# Mutating an antibody Fv against a bacterial translation initiation inhibitor

The target is a Pseudomonadota protein annotated as a translation initiation inhibitor, possibly one domain of it: MTIQRIEPGARMSGAVVHGNIVYLSGQVGREGDDVQTQARTALAEVDRLLEKAGSHKSRILQATLWLADMADFPAMNPVWEAWIDPANPPARATGEARLAAPGLKFEVIVVAALND

The starting antibody Fv: VH: DVQLQESGPSLVKPSQTLSLTCSVTGDSTSVFVWSWIRKFPGNRLEYMGYVTFSGRAKYNPSLKSRISITRDTSKNQYYLDLNSVTTEDTATYYCANLPFDYWGQGTLVTVSA VL: DIVLTQSPATLSVTPGNSVSLSCRASQSVSNVLHWYQQKSHESPRLLIKYASTRESGIPSRFSGSGSGTDFTLSINSVETEDFGMYFCQQVYSFNFTFGGGTKLEIK

Predicted structure:
């Protein structure tokens, strides 16, 4: 099966398609924004990349959410719940991780099926 | 279910360090943030700070130079140390998780000569 | 710190009547505001999370509303077991401050 790369750069692609599955790179918000704003920015980028791959948030299989600080979970979680397709919730895991820059508070990693 | 229980001295002298332990039993693997809260005699609640599973801590700025919150994962215990106490630190002390659906019973600590 | 102002400080009510308790934030906390009940010699009990979501096991006579800066806890047909202190707390931004409380007492 052919591997398709969406928005390839020097060290990573925005998304990679193999078979009927698309794998997104981790999506983050802007350093300095509060966690709700960072989550909205990251999830908007997920929407954009899924559309470009011929997928949709209703087709997400797995979502991994990283918080720089788990104390941000109460503020973050309502943003997630407002964003998902309630008929098709993904397999979600949320945890704490040191993110790539000190001002980043939220990162989301998505695997989805392509549209039929 | 998770149960939390505070323990430590009920009387502390001024200028000493108040040290409390929160012991956690039950299925605590889903709880990632542990908080200390105190209630003053006038029914005012004060959030003191937290420690996360990974050891990240933040403290109420009014207490920052005096407070330490730590954990011992092997004992499933969380600790509060409050240095240089005065009679104004007399309160009932609670440990609780985030999002605050599990609270300990509370322990009254009196600071008195 | 985000200041939460609760009003009234004391609310006297005859059982069977309905009441509303107010919590106002000094800046927006979105919907990340929780309500607690505390009776004498007990730990706080979570009633309402995220402004309007009733915690499991909480009677349906309790409800919450509001977002941003203005929040309300409503108790429909107050029962004698409801008397005690009520606190709001924001968990939007550290430090996770509490309101000063409203005492609900028998009229």
């Amino acid at each position: 099966m052919t591997i398709q790369r969406i928005e390839p750069g020097a060290r990573m692609s925005g998304a990679v398609v193999h078979g009927n599955i698309v794998y997104l790179s981790g999506q983050v918000g802007r350093e300095g924004d509060d966690v709700q704003t960072q989550a909205r920015t990251a999830l908007a980028e997920v929407d954009r990349l899924l559309e470009k791959a011929g997928s949709h948030k209703s087709r997400i299989l797995q979502a991994t959410l990283w918080l720089a600080d788990m104390a941000d979970f109460p503020a973050m979680n309502p943003v997630w719940e407002a964003w998902i397709d309630p008929a098709n919730p993904p397999a979600r895991a949320t945890g704490e991780a040191r993110l790539a820059a000190p001002g980043l508070k939220f990162e989301v990693i998505v695997v989805a099926a392509l549209n039929d | 279910d998770v149960q939390l229980q505070e323990s430590g001295p009920s009387l502390v002298k001024p200028s000493q360090t108040l040290s409390l332990t929160c012991s956690v039993t039950g299925d605590s693997t889903s709880v990632f943030v542990w908080s200390w809260i105190r209630k003053f005699p006038g029914n005012r609640l004060e959030y003191m700070g937290y420690v996360t599973f990974s050891g990240r801590a933040k403290y109420n700025p009014s207490l920052k130079s005096r407070i330490s919150i730590t954990r011992d994962t092997s004992k499933n215990q969380y600790y509060l140390d409050l240095n240089s106490v005065t009679t104004e630190d007399t309160a009932t002390y609670y440990c609780a998780n985030l999002p605050f659906d599990y609270w300990g019973q509370g322990t009254l600590v009196t600071v008195s000569a | 710190d985000i200041v939460l102002t609760q009003s009234p400080a004391t609310l006297s009510v005859t059982p069977g009547n309905s009441v509303s308790l107010s919590c106002r934030a000094s800046q927006s906390v979105s919907n990340v505001l929780h309500w607690y009940q505390q009776k004498s010699h007990e730990s706080p009990r979570l009633l309402i999370k995220y402004a309007s979501t009733r915690e499991s096991g909480i009677p349906s006579r309790f409800s919450g509303s509001g977002s941003g800066t203005d929040f309300t806890l409503s108790i429909n047909s107050v029962e004698t077991e409801d008397f005690g202190m009520y606190f709001c707390q924001q968990v939007y931004s550290f430090n996770f401050t509490f309101g000063g409380g409203t005492k609900l007492e028998i009229k």

The site is mostly helical. Target Met70, Ala71, Phe73, Pro74, Ala75 and Pro78 form a nonpolar patch, bordered by Gln36 on a helix, Asp34 and Asp69 in loops, and Glu96 on a strand. The heavy chain starts out on the Asp69, Met70 and Glu96 side and the light chain on the Asp34, Gln36 and Pro78 side, with both reaching Ala71 and Pro74.

Every structure and outcome here is a computed prediction, with no binding measurements behind it. Numbering runs sequentially along each chain, and antibody residues are marked heavy or light. Each design is compared with the parent, meaning the best design so far.

## 1. Light Asn31→Trp

Light Asn31→Trp gives a large predicted loss. The asparagine, in CDR-L1, only grazes target Pro78, and with tryptophan there the complex has no reliable model. An indole can stack well on proline, but this edge position may lack room for one. The parent stays.

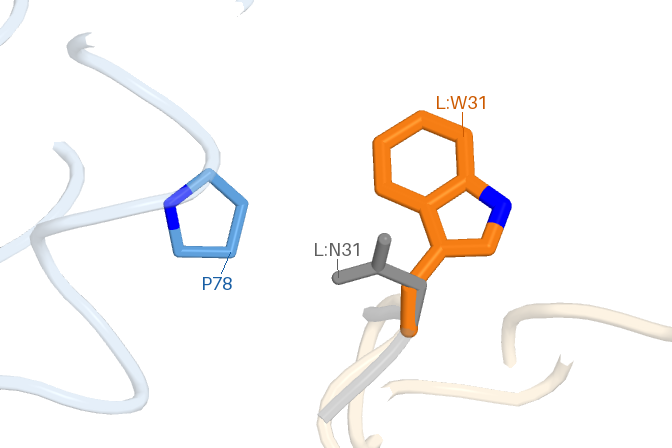
Light Asn31→Trp near target Pro78, laid onto the parent's pose, with the old side chain gray, the new one orange and the target blue. In every panel, a dashed line is a polar contact in that particular model; the text goes by what most predictions agree on, which may be fewer bonds.

## 2. Light Val91→Leu

With light Val91→Leu, the result is a predicted gain. Both side chains sit against target Pro74 from CDR-L3, so the partner is unchanged. Leucine reaches one carbon farther and probably fills the space beside the nonpolar proline ring more snugly. This design becomes the parent.

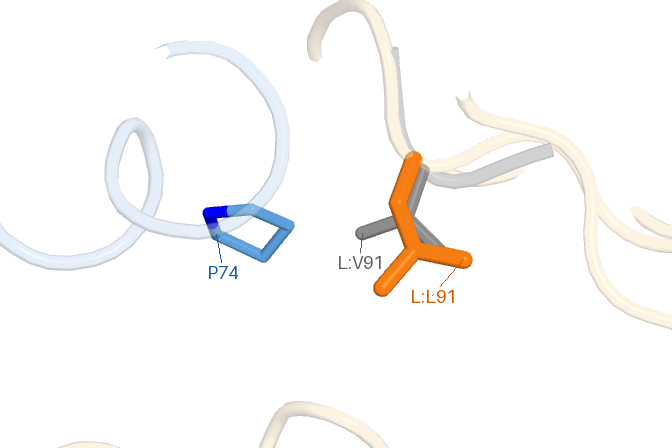
Light Val91→Leu beside target Pro74.

## 3. Heavy Phe32→Pro

Heavy Phe32→Pro leaves predicted binding about level. Proline takes over the phenylalanine's contact with target Met70, while heavy Thr52 loses its hydrogen bond to target Glu96. A large aromatic ring seems dispensable at this CDR-H1 position, but the mutation is not kept.

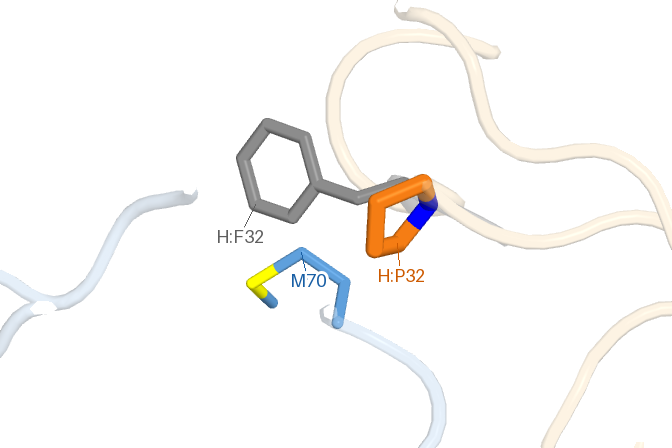
Heavy Phe32→Pro beside target Met70.

## 4. Heavy Pro99→Glu

Neither a predicted gain nor a loss comes from heavy Pro99→Glu. The CDR-H3 proline has no persistent target contact, whereas glutamate lies against target Phe73 and hydrogen-bonds to Asn77. Heavy Thr52 also picks up target Met70, and light Phe94 picks up Ala71.

In exchange, heavy Phe32 leaves Met70, heavy Tyr50 stops packing against Asp69, and heavy Thr52 loses its bond to Glu96. The changes may simply cancel, and the parent is unchanged.

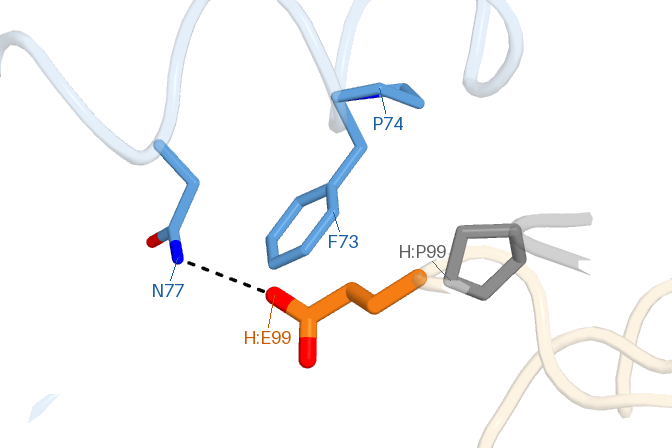
Heavy Pro99→Glu with target Phe73, Pro74 and Asn77.

## 5. Heavy Ser54→Tyr, light Val32→Trp and light Tyr92→Asn

Combining heavy Ser54→Tyr, light Val32→Trp and light Tyr92→Asn produces a large predicted loss. In the parent, heavy Ser54 hydrogen-bonds to target Glu96, light Val32 rests on Pro74 and Ala75, and light Tyr92 bonds to Asp34 while lying against Gln36.

The variant has no dependable pose. Large rings replacing small side chains could crowd the interface, and asparagine may be too short to do the tyrosine's job, but these effects cannot be separated. None of the mutations is kept.

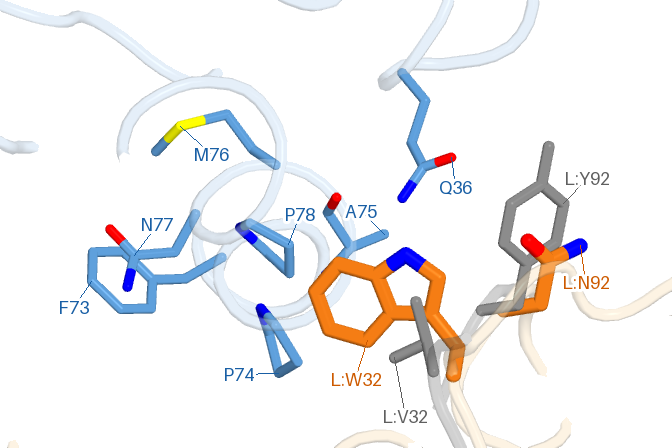
Light Val32→Trp and Tyr92→Asn laid onto the parent's pose, with target Gln36 and Phe73 through Pro78.

## 6. Heavy Ser54→Tyr, light Val32→Ile and light Tyr50→Ser

Heavy Ser54→Tyr with light Val32→Ile and light Tyr50→Ser is also a large predicted loss. Light Tyr50, in CDR-L2, normally covers target Pro74 and Pro78 and hydrogen-bonds to the Pro74 backbone, which a serine would struggle to reach. Isoleucine is a mild change from valine.

No trustworthy complex emerges. Sharing heavy Ser54→Tyr with design 5 makes that mutation a suspect, though it proves nothing. The parent stands.

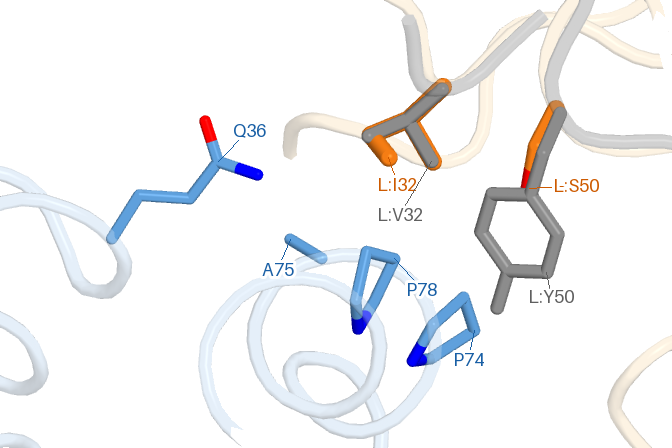
Light Val32→Ile and Tyr50→Ser with target Gln36, Pro74, Ala75 and Pro78.

## 7. Heavy Tyr50→Thr, heavy Ser54→Asp and light Val32→Ala

A large predicted loss follows heavy Tyr50→Thr, heavy Ser54→Asp and light Val32→Ala together. The parent's heavy Tyr50, in CDR-H2, hydrogen-bonds to target Asp69 and lies against both it and Ala71. Threonine and alanine each offer less packing surface than the residues they replace, and aspartate brings negative charge toward target Glu96. Any of these could contribute, and the pose is too uncertain to say which. All are dropped.

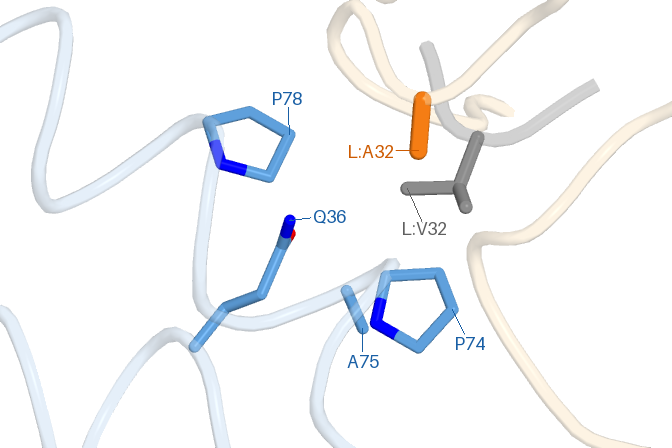
Light Val32→Ala with target Gln36, Pro74, Ala75 and Pro78.

## 8. Light Val32→Leu

On its own, light Val32→Leu is a predicted loss. Valine touches target Pro74 and Ala75, while leucine keeps Ala75 but trades Pro74 for Gln36. Light Tyr92 loses its own Gln36 contact, and heavy Pro99 now meets Pro74.

The longer side chain appears to spill toward the polar rim and displace a neighbor. The substitution that helps at light 91 does not transfer here, so valine stays.

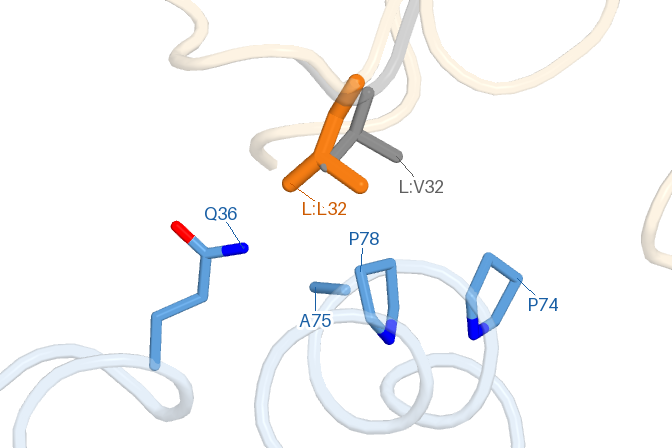
Light Val32→Leu with target Gln36, Pro74, Ala75 and Pro78.

## 9. Heavy Leu98→Ala

Trimming CDR-H3 with heavy Leu98→Ala brings a predicted loss. Leucine packs against target Ala71 and Pro74, and alanine makes no lasting contact with the target. The likely cost is a gap over the middle of the nonpolar patch. Leucine is retained.

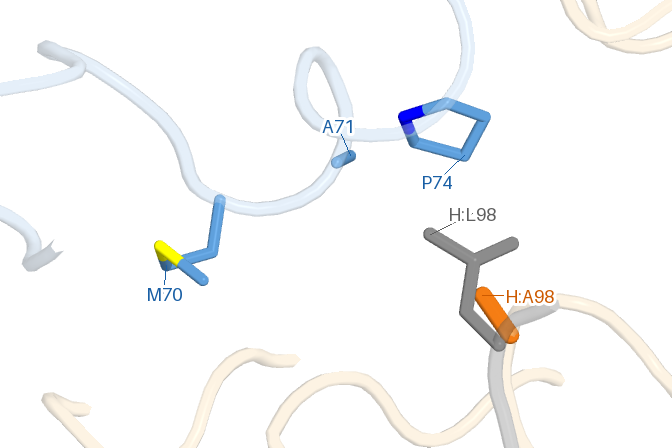
Heavy Leu98→Ala with target Met70, Ala71 and Pro74.

## 10. Light Tyr50→Ser

Light Tyr50→Ser alone registers as a predicted loss. Serine only brushes target Pro74 and Pro78, and the hydrogen bond to the Pro74 backbone is gone. Tyrosine presumably suits this spot because its ring covers the prolines while its hydroxyl can reach a backbone carbonyl.

The loss is smaller than in design 6, suggesting that the other mutations there add to the damage. The parent keeps its tyrosine.

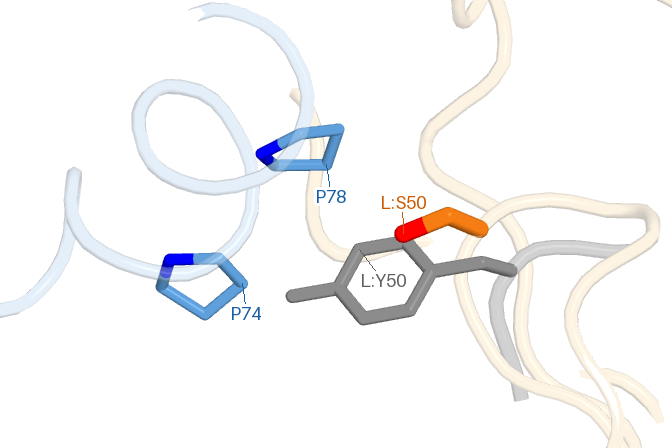
Light Tyr50→Ser with target Pro74 and Pro78.

## 11. Heavy Thr52→Tyr

For heavy Thr52→Tyr, the prediction is a loss. Threonine touches and hydrogen-bonds to target Glu96. Tyrosine still touches it, bonds to its backbone and reaches Met70, while light Phe94 gains Ala71.

Its neighbors fare less well: heavy Phe32 leaves Met70, heavy Tyr50 stops packing against Asp69, and heavy Ser54 loses its bond to Glu96. The ring may win its contacts by nudging the surrounding loops out of place. The mutation is dropped.

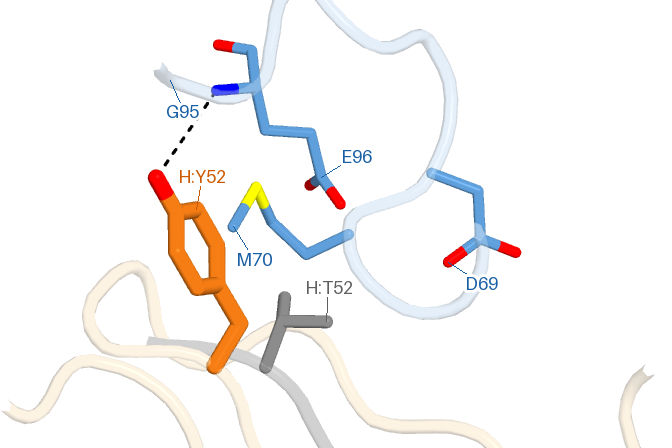
Heavy Thr52→Tyr with target Asp69, Met70, Gly95 and Glu96.

## 12. Light Phe96→Trp

Enlarging a CDR-L3 ring with light Phe96→Trp yields a predicted loss. Tryptophan keeps the phenylalanine's contact with target Ala71 and adds Pro74. Meanwhile heavy Phe32 loses Met70, heavy Tyr50 loses its packing on Asp69, and heavy Thr52 loses its bond to Glu96.

The indole may wedge the heavy chain away. The same contacts vanish in design 4 with no net cost, however, so they are an incomplete explanation. Phenylalanine stays.

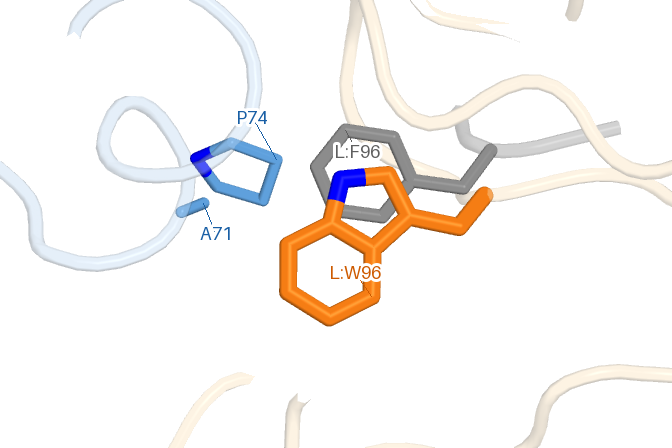
Light Phe96→Trp with target Ala71 and Pro74.

## 13. Heavy Thr52→Tyr, heavy Ser54→Tyr and light Leu91→Trp

Heavy Thr52→Tyr, heavy Ser54→Tyr and light Leu91→Trp add up to a large predicted loss. Aromatic rings replace the small hydroxyl residues facing target Glu96 and the leucine on Pro74, and no credible pose results. Crowding is plausible, but only heavy Thr52→Tyr has been tried alone, so the cost of tryptophan at light 91 is unknown. The parent is unchanged.

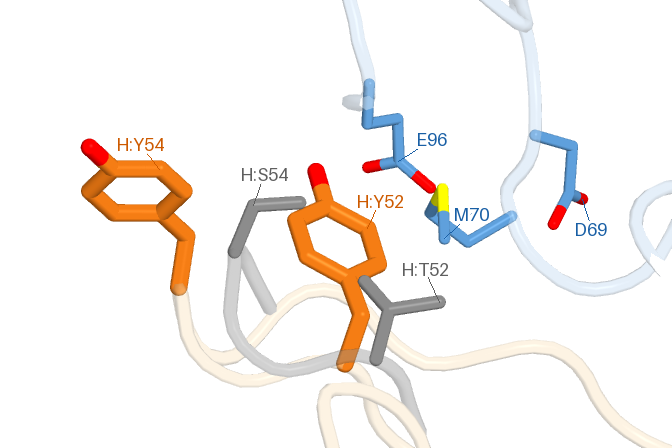
Heavy Thr52→Tyr and Ser54→Tyr laid onto the parent's pose, with target Asp69, Met70 and Glu96.

## 14. Heavy Ser54→Asp

By itself, heavy Ser54→Asp causes a large predicted loss. Serine can donate a hydrogen bond to target Glu96, whereas aspartate is larger and would set one carboxylate against another. The complex cannot be placed reliably, so repulsion is only an inference. This mutation could be enough to account for design 7, and it is discarded.

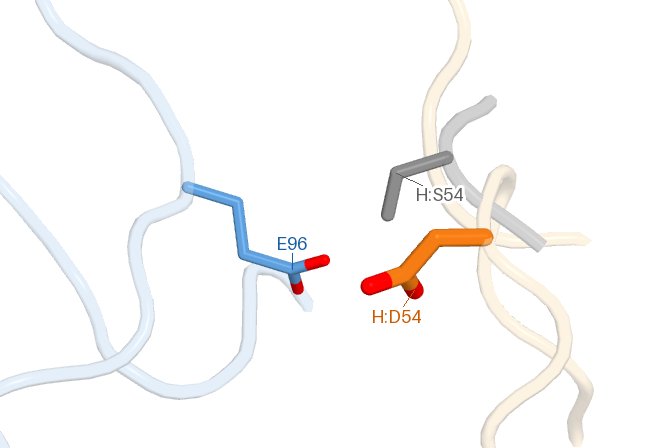
Heavy Ser54→Asp near target Glu96.

## 15. Heavy Ser54→Leu

The predicted loss from heavy Ser54→Leu is large as well. The serine that bonds to target Glu96 gives way to a nonpolar side chain, and again there is no convincing pose. Leucine is uncharged, so repulsion cannot be the whole story at this position. Aspartate, leucine and tyrosine are all bigger than serine, which suggests a tight spot in CDR-H2 that suits a small polar residue. Serine stays.

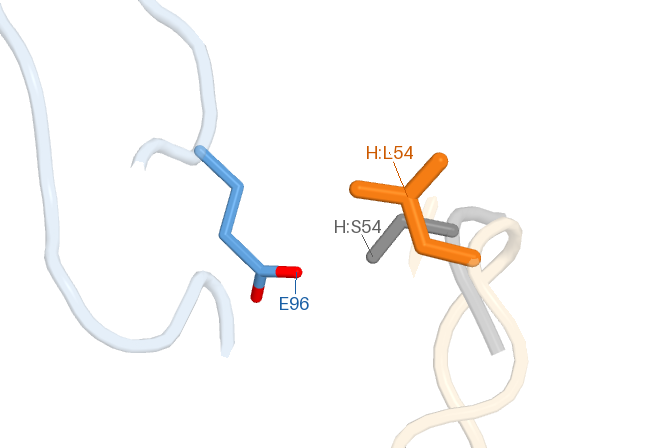
Heavy Ser54→Leu near target Glu96.

## 16. Heavy Val33→Leu, light Ser30→Asn and light Asn31→Asp

Together, heavy Val33→Leu, light Ser30→Asn and light Asn31→Asp give a predicted gain. Heavy Leu33 keeps the valine's contact with target Met70 and extends to Pro74. Light Ser30 hydrogen-bonds to target Gln36, and the asparagine's amide bonds to both Gln36 and Asp34. Light 31 stays peripheral, skimming Gln36 instead of Pro78.

Heavy Tyr50 trades its packing on Asp69 for a bond to the Ala71 backbone, heavy Thr52 gains Met70, and light Phe94 gains Ala71. Heavy Thr52 and Ser54 both lose their bonds to Glu96, so the serine's value may lie more in its size than in that bond.

Better nonpolar coverage and the extra rim bond are both plausible causes, but no single mutation can be credited. All are carried into the new parent.

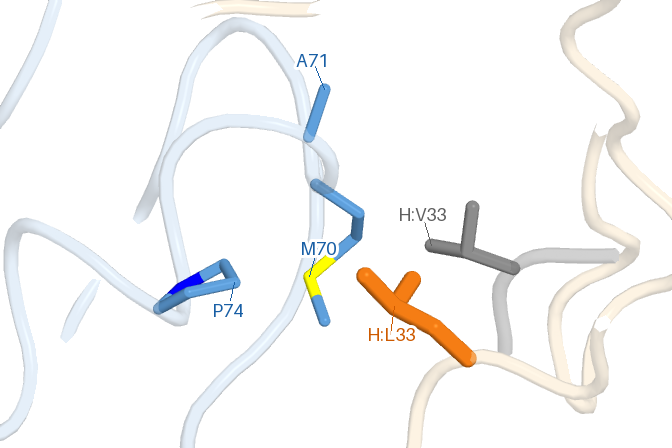
Heavy Val33→Leu with target Met70, Ala71 and Pro74.

## 17. Heavy Phe32→Pro

On this parent, heavy Phe32→Pro delivers a predicted gain. Phenylalanine now touches target Met70 and Phe73, and proline keeps only Phe73, so the contacts do not explain the improvement. Proline may stiffen CDR-H1 or leave more room for the neighboring heavy Leu33. The same mutation is neutral in design 3, a reminder that its effect depends on the background. It is kept.

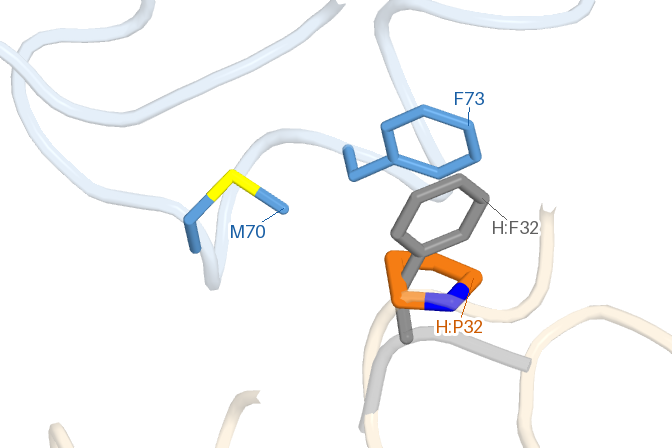
Heavy Phe32→Pro with target Met70 and Phe73.

## The resulting Fv

Design 17 is the best overall, with a confidently modelled interface and a large predicted gain over the start. It carries heavy Phe32→Pro and Val33→Leu, plus light Ser30→Asn, Asn31→Asp and Val91→Leu.

Its sequence: VH: DVQLQESGPSLVKPSQTLSLTCSVTGDSTSVPLWSWIRKFPGNRLEYMGYVTFSGRAKYNPSLKSRISITRDTSKNQYYLDLNSVTTEDTATYYCANLPFDYWGQGTLVTVSA VL: DIVLTQSPATLSVTPGNSVSLSCRASQSVNDVLHWYQQKSHESPRLLIKYASTRESGIPSRFSGSGSGTDFTLSINSVETEDFGMYFCQQLYSFNFTFGGGTKLEIK

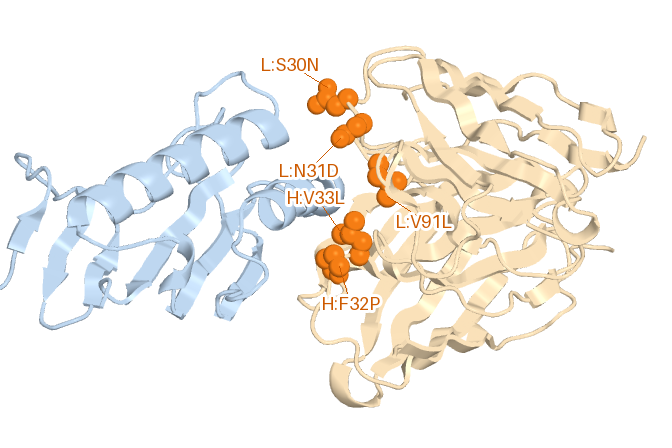
The whole final complex, with the target pale blue, the Fv pale orange and the side chains that differ from the start as orange spheres.

## What this target wants from a binder

The predictions favor closely fitted nonpolar side chains over the helical patch. Target Pro74 is the hub, met by heavy Leu33, heavy Pro99 and light Leu91, with light Tyr50 bonding to its backbone and covering Pro78. Light Phe94 and Phe96 cover Ala71, light Val32 covers Ala75, heavy Leu33 and Thr52 meet Met70, and heavy Pro32, Pro99 and Phe100 meet Phe73. Heavy Leu98 is preferred to alanine, although it is not among the final model's contacts.

Around the rim, the models favor hydrogen-bond donors and positive charge. Light Asn30 bonds to target Asp34 and Gln36, light Tyr92 to Asp34, and heavy Tyr50 to Asp69 and the Ala71 backbone. Heavy Arg56 and Lys58 form salt bridges with Glu96 and Asp69 respectively, though neither is tested by mutation.

The predictions argue for keeping serine at heavy 54, and against shrinking light Tyr50, lengthening light Val32 to leucine, or putting larger rings at light 31, light 96 or heavy 52. Where added size accompanies a predicted gain, it is a modest step, such as valine to leucine beside target Pro74.